User: How can a small binder grip a site where exposed greasy side chains sit beside positive charges? The target is a putative 3-methyladenine DNA glycosylase from Verrucomicrobiota.

Target sequence: MSGEILKRNFFKQPVVKVAKGLLGTNICLNLKNGKVIRHTITETEAYDGEKDLACHASKGRTPRTEVMYSDGGLLYIYLCYGMHWMLNVVAEEKGSPSAVLLRGTSEINGPGRLTKKLGIKWHLNNRVANRKNGLWFETGTAIRSEIFSGPRIGVDYAGRYWATKPYRFWFSNPKSGA

Starting 64-residue minibinder: NDEGLPPRERLRAAFRRFVERHPELIKADFGDDFDFEDIFAYMLENQEEAGSTDDTVYELERAL

The predicted pose of the binder on its target:
């Protein structure tokens, strides 16, 4: 079930392309026993840099957002509401603070539930998504169901223009009778 | 009127208002019989790792 590892050049693309391109790929993690767990990514959101009022970088470069200004392929992990770790991967080239939020996999819905289930916390922030660091992405099987787009969740504070951008992407993982 | 409170107490006050405003979000993740102080202790542990109390308070207040 393993595919080819997505390398940094994949993440140096425009953020919407990265967000869509991650659908159907696998998030991969090392376990202590040497096994690799793999989950198919089914939902992502794009955050389009300083102009995007829903993106953390709309407030500029801060200690929190510094990682976003790196070359694509770095993990950006932050604490939301004090309760949930949010996993993002930086997109585009150095100086362009765009990122893709992973919102769900075929078995785990919700970005906070995802990180909690997989044990993803602060220790991976500002690290390259690669096998050495224990969290990486691999190509998967082709998506055969309809791919949807729509508004991002929880971004009403960004105003009508940005809150309604179709920057959330997903597909339904087919199940018997679905 | 949280301005004179220590950071921990500002966080507690903000979280209490968030729970009062959005109890279903808390119940969805922690159950119907959640304990406020247990969740708050968990939040403090997370803040020690990497969080900023000010960022968390801002996010909680923005959601009210």
């Amino acid at each position: 079930m393993s595919g080819e590892i997505l390398k940094r050049n994949f993440f140096k693309q425009p953020v919407v392309k990265v967000a869509k391109g991650l659908l159907g790929t696998n998030i991969c993690l090392n376990l202590k026993n040497g096994k690799v767990i793999r989950h198919t990514i089914t939902e992502t959101e794009a955050y389009d840099g300083e102009k995007d009022l829903a993106c953390h970088a709309s407030k500029g470069r801060t200690p929190r957002t510094e990682v976003m200004y790196s070359d694509g392929g770095l993990l950006y992990i932050y604490l939301c509401y004090g309760m949930h770790w949010m996993l993002n991967v930086v997109a585009e080239e150095k100086g362009s603070p765009s990122a893709v939020l992973l919102r769900g996999t075929s078995e785990i819905n919700g970005p906070g539930r995802l990180t909690k289930k997989l044990g993803i916390k602060w220790h991976l922030n500002n690290r390259v998504a690669n096998r050495k660091n224990g969290l990486w992405f691999e190509t998967g099987t082709a998506i055969r169901s309809e791919i949807f787009s729509g508004p991002r969740i929880g971004v009403d504070y960004a105003g009508r223009y940005w809150a309604t951008k179709p920057y959330r992407f997903w597909f339904s993982n087919p199940k018997s009778g679905a | 009127n949280d301005e004179g409170l220590p950071p921990r107490e500002r966080l507690r006050a903000a979280f209490r208002r968030f729970v009062e405003r959005h109890p279903e979000l808390i119940k969805a993740d922690f159950g119907d019989d959640f304990d406020f102080e247990d969740i708050f202790a968990y939040m403090l542990e997370n803040q020690e790792e990497a969080g900023s109390t000010d960022d968390t308070v801002y996010e909680l207040e923005r959601a009210l």

Reply: It must cover the nonpolar groups without burying polar ones unpaired. Every structure and binding outcome here is computed, not measured. Initially, binder Phe15, Phe18, Ile26, Phe30, Ile39, Tyr42 and Met43 surround target Met83, while the fourth helix lies against target Tyr81. Each candidate is compared with the working design, the best so far.

User: Is the swap Asp55Glu likely to hurt the interaction?

Reply: No, predicted binding stays about the same. In the fourth helix, Asp55 only grazes target Arg64, and the longer glutamate finds no lasting partner. Asp55 stays.

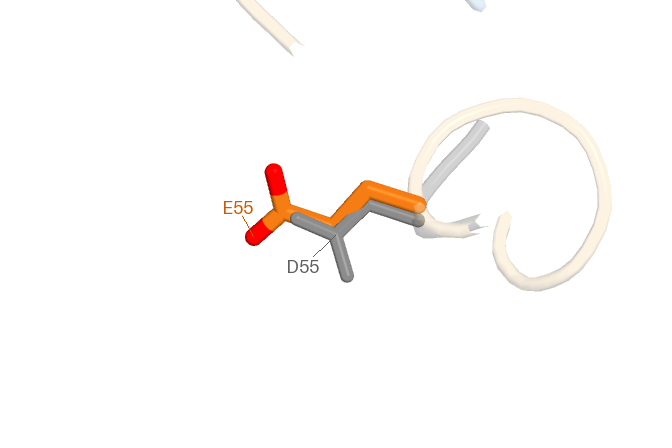
Asp55Glu, with the old side chain gray and the new orange; target residues, blue in other close-ups, are too distant to appear. Each close-up shows one of several predicted models, with close polar atoms joined by dashes; the discussion ignores those that don't recur across predictions.

User: What is the expected outcome of Phe18Glu?

Reply: Binding is predicted to be greatly impaired. Phe18, in the first helix, rests against target Tyr81 and Met83, and with glutamate the binder cannot be placed reliably. A charge probably suits this nonpolar patch poorly.

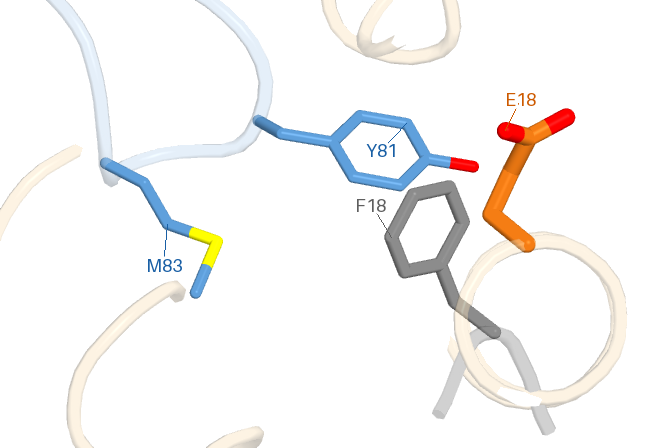
Phe18Glu beside target Tyr81 and Met83.

User: Does Tyr42His/Leu60Val make a better or worse binder?

Reply: A far worse one, by prediction. Binder Tyr42 covers target Met83, and Leu60 covers target Tyr81. Smaller side chains may leave gaps, but no dependable complex emerges, and neither swap can be blamed alone.

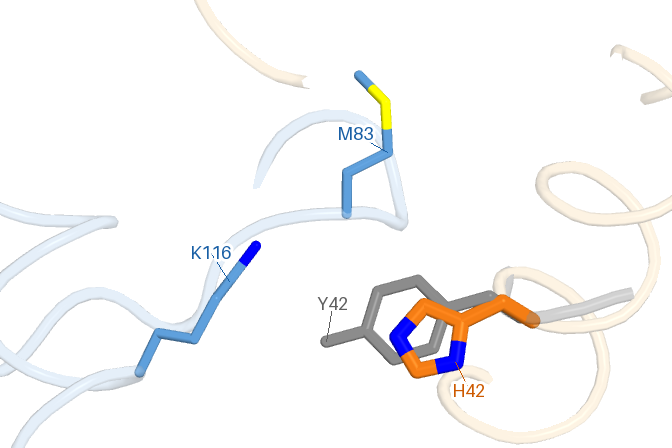
Tyr42His, overlaid on the working design's pose, with target Met83 and Lys116.

User: Would Gln47His hurt?

Reply: Yes, it is predicted to weaken binding. Gln47, in the third helix, merely brushes target Leu79 and Gly82. The candidate's placement is uncertain, and such light contacts don't explain the loss.

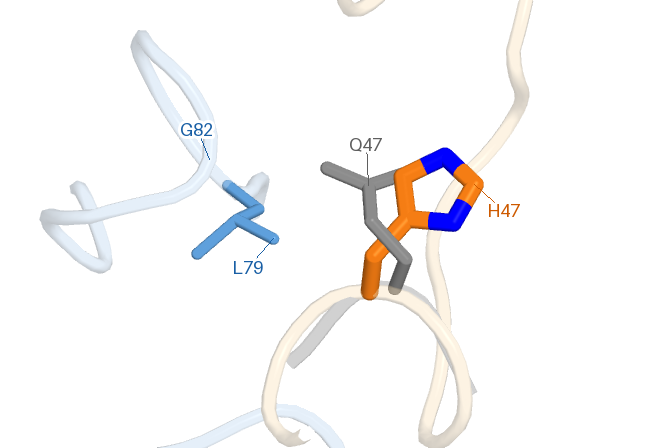
Gln47His near target Leu79 and Gly82.

User: What should I expect from Tyr42Arg?

Reply: Impaired binding is expected. The third helix loses an aromatic ring against target Met83, and no clear arrangement results. Arginine may cover methionine less well, or be repelled by nearby target Lys116.

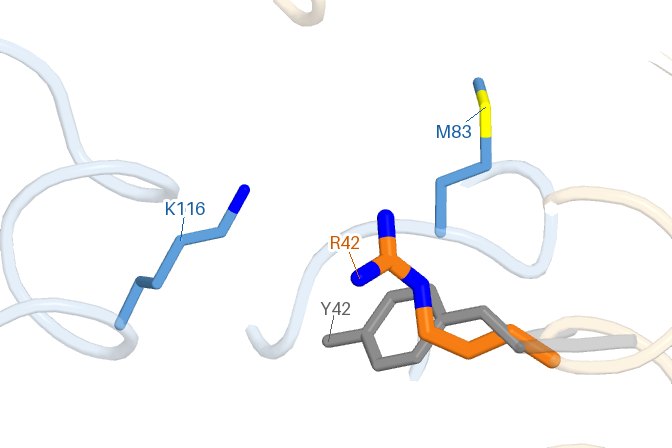
Tyr42Arg with target Met83 and Lys116.

User: Is Phe15Tyr/Ala50Met better or worse?

Reply: Much worse in the predictions. Binder Phe15 touches target Met83, and Ala50 meets target Trp85. A buried hydroxyl or added bulk could be costly, but the unreliable model cannot distinguish these possibilities.

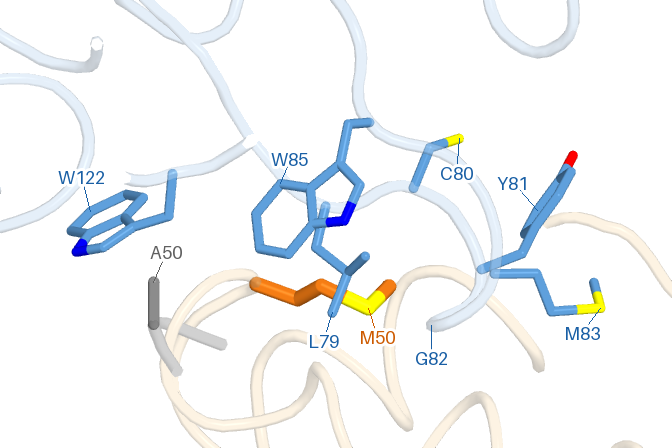
Ala50Met, overlaid on the working design's pose, with target residues including Leu79, Trp85 and Trp122.

User: Does Phe15Val/Met43Phe harm the interaction?

Reply: Yes, severely, as modelled. Both original residues enclose target Met83, and Met43 also meets target Gly82. The candidate has no convincing placement, suggesting that the pocket's shape matters as well as its greasiness.

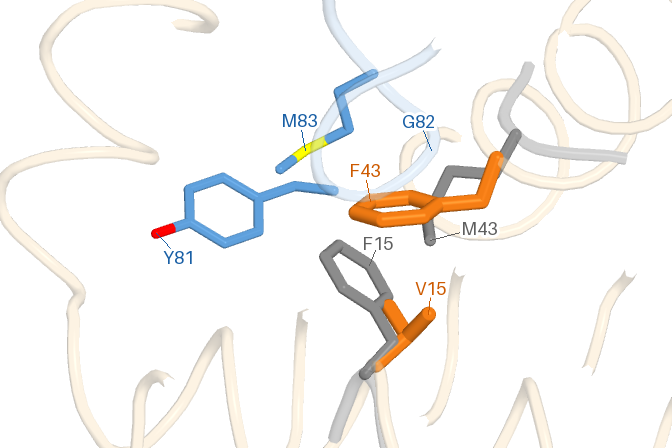
Phe15Val/Met43Phe, overlaid on the working design's pose, with target Tyr81, Gly82 and Met83.

User: How should Asn46Phe/Arg62Ile compare?

Reply: Predicted binding is greatly impaired. Binder Asn46 lies against target Leu79 and Trp85 and hydrogen-bonds to the Gly82 backbone; binder Arg62 leans on target Tyr157. Phenylalanine cannot supply that bond, which may contribute, though the new geometry is unresolved. The starting sequence remains the working design.

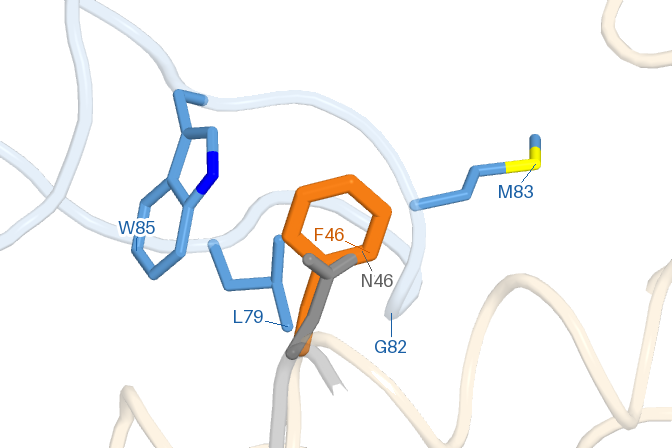
Asn46Phe among target Leu79, Gly82, Met83 and Trp85.

User: Does Gly51Thr/Glu61Tyr give a better or worse binder?

Reply: A better one, as predicted, and both swaps carry forward. Neither loop position 51 nor helical position 61 holds a steady target contact before or after, so the effect may be indirect. Elsewhere, the binder's backbone gains hydrogen bonds from Ala28 to target Arg103 and from Asp29 to the target's Gly112 and Arg113 backbone. Binder Tyr42 leaves target Met83, and Asn46 loses its bond to target Gly82.

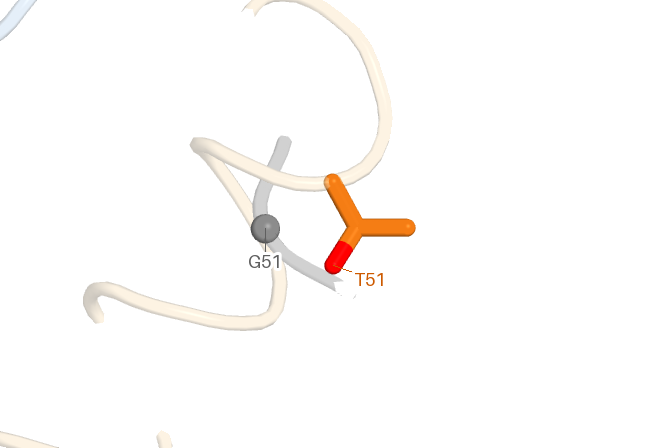
Gly51Thr, with the old binder overlaid on the new pose and no target residue close enough to draw.

User: Is Thr56Ser likely to hurt?

Reply: No, it is predicted to help, and it joins the working design. Thr56, in the fourth helix, only skims target Leu79, whereas serine hydrogen-bonds to the backbone of target Leu79 and Gly82. Shedding the methyl group may let the hydroxyl approach more closely.

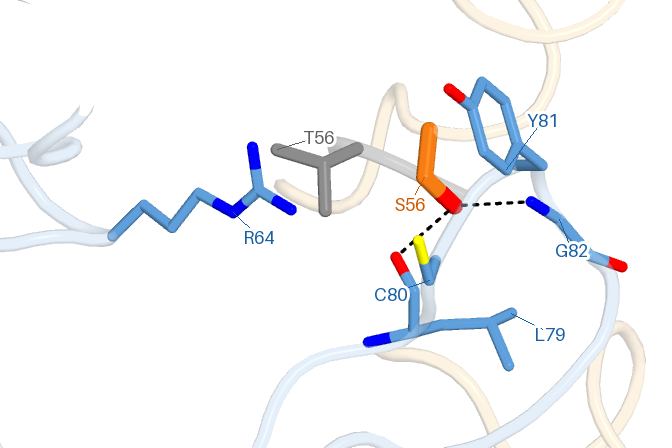
Thr56Ser with target residues including Leu79, Tyr81 and Gly82.

User: What is the outlook for Phe18Gln/Ala50Gly?

Reply: Greatly impaired predicted binding. The swaps remove the ring against target Tyr81 and Met83 and a methyl lightly touching target Leu79 and Trp85, leaving no trustworthy complex. Losing Phe18 again is a plausible cause, although glycine may also loosen the third helix.

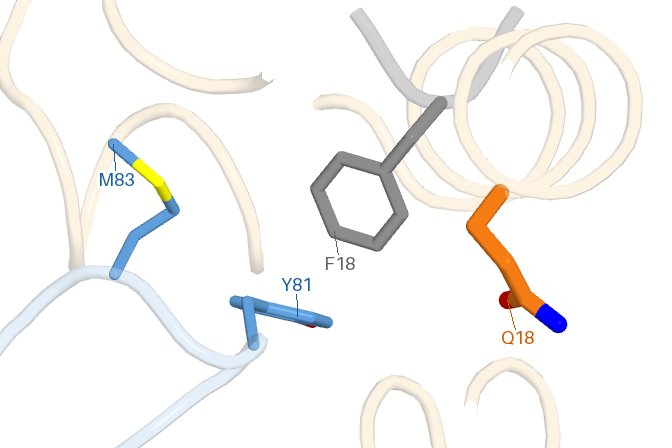
Phe18Gln beside target Tyr81 and Met83.

User: Better or worse with Ile39Val/Ala63Ile?

Reply: Far worse, by prediction. Binder Ile39 presses against target Met83 and Lys116, while valine scarcely reaches Met83. Position 63 goes from no steady contact to grazing target Tyr81. Binder Asp33 also loses its packing and salt bridge with target Arg113, which may matter, but neither swap is isolated.

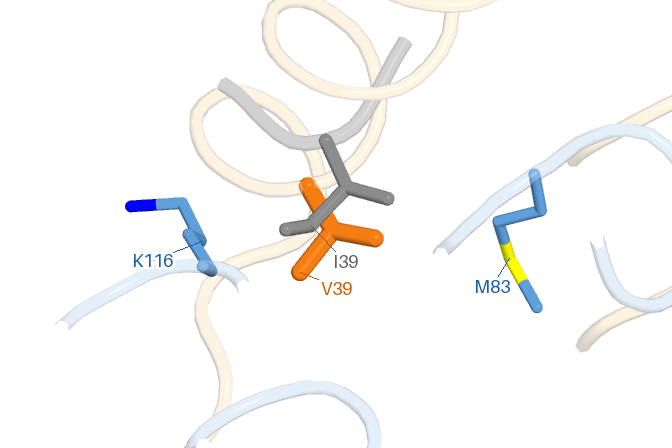
Ile39Val with target Met83 and Lys116.

User: Would Ile26Val/Phe30Tyr weaken the interaction?

Reply: Yes, that is the prediction. In the second helix, Val26 loses isoleucine's contact with target Met83. Tyr30 retains packing against target His84, Gly112 and Arg113, but trades packing on Met83 for hydrogen bonds to its backbone and to His84. Binder Ile39 also leaves Met83. The new bonds apparently fail to repay the lost enclosure.

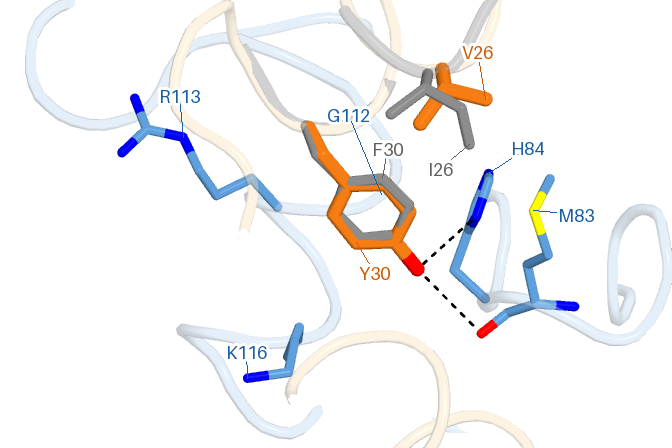
Ile26Val/Phe30Tyr with target residues including Met83, His84 and Arg113.

User: What outcome is expected for Ile39Asp/Thr51Gly?

Reply: Improved predicted binding, so both swaps are kept. Asp39, in the third helix, replaces packing against target Met83 and Lys116 with a salt bridge to Lys116. Restoring Gly51 removes a contact that threonine by now makes with target Trp122. Binder Ala50 settles against target Trp85, while Asn46 leaves target Leu79. The charge pairing is a plausible contributor, though the swaps come together.

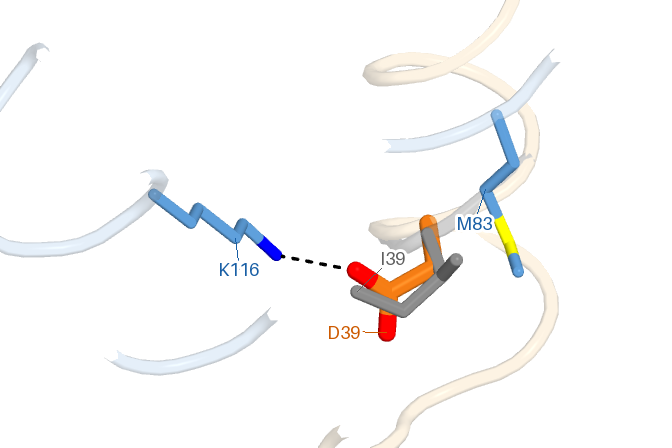
Ile39Asp with target Met83 and Lys116.

User: Is Gln47Met/Ala50Glu better or worse?

Reply: Neither; predicted binding is comparable, so the working design stands. Met47 brushes target Leu79 and Gly82, where glutamine now has no steady contact. Glu50 keeps alanine's contact with target Trp85 and adds Leu79. Binder Asn46 regains Leu79 but loses a hydrogen bond to target Lys121, and binder Glu49 loses one to the target's His123 backbone. Gains and losses may cancel.

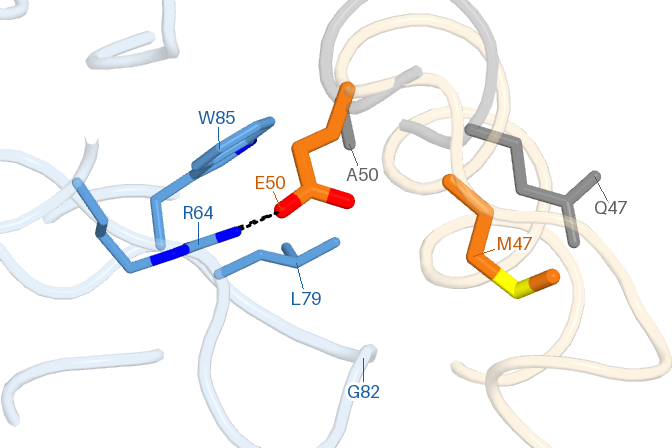
Gln47Met/Ala50Glu with target Arg64, Leu79, Gly82 and Trp85.

User: Which design comes out best overall?

Reply: The one carrying Ile39Asp/Thr56Ser/Glu61Tyr, predicted to bind far better than the start, with a confidently modelled interface.

Its sequence: NDEGLPPRERLRAAFRRFVERHPELIKADFGDDFDFEDDFAYMLENQEEAGSTDDSVYELYRAL

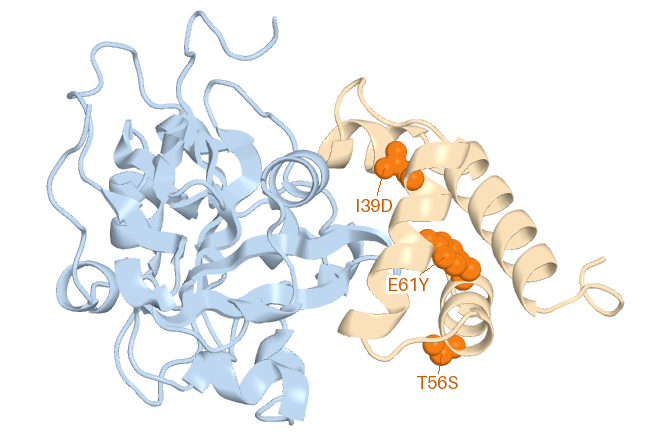
The final complex, with the target pale blue, the binder pale orange and the side chains changed from the start as orange spheres.

User: What does this target want from a binder?

Reply: The predictions favor a fitted nonpolar center: binder Phe15, Phe30 and Met43 around target Met83, and Phe18, Leu60 and Tyr61 against target Tyr81. In the final complex, Tyr61 also hydrogen-bonds to that tyrosine's backbone. Serine is favored over threonine at binder position 56, although its hydrogen bonds do not persist in the final model.

Around this center, they favor acids facing the target's positive charges: binder Asp33 with Arg113 and Lys117, Asp38 and Asp39 with Lys116, and Glu45 with Lys121. Binder Asp29, Asn46, Glu49 and the Ala28 backbone add hydrogen bonds.

They disfavor glutamate at binder position 18, arginine at 42 and histidine at 47. Paired swaps also caution against reshaping the pocket around target Met83 or replacing binder Asn46 with a bulky nonpolar ring. Extra contacts alone do not ensure better predicted binding when existing ones are lost.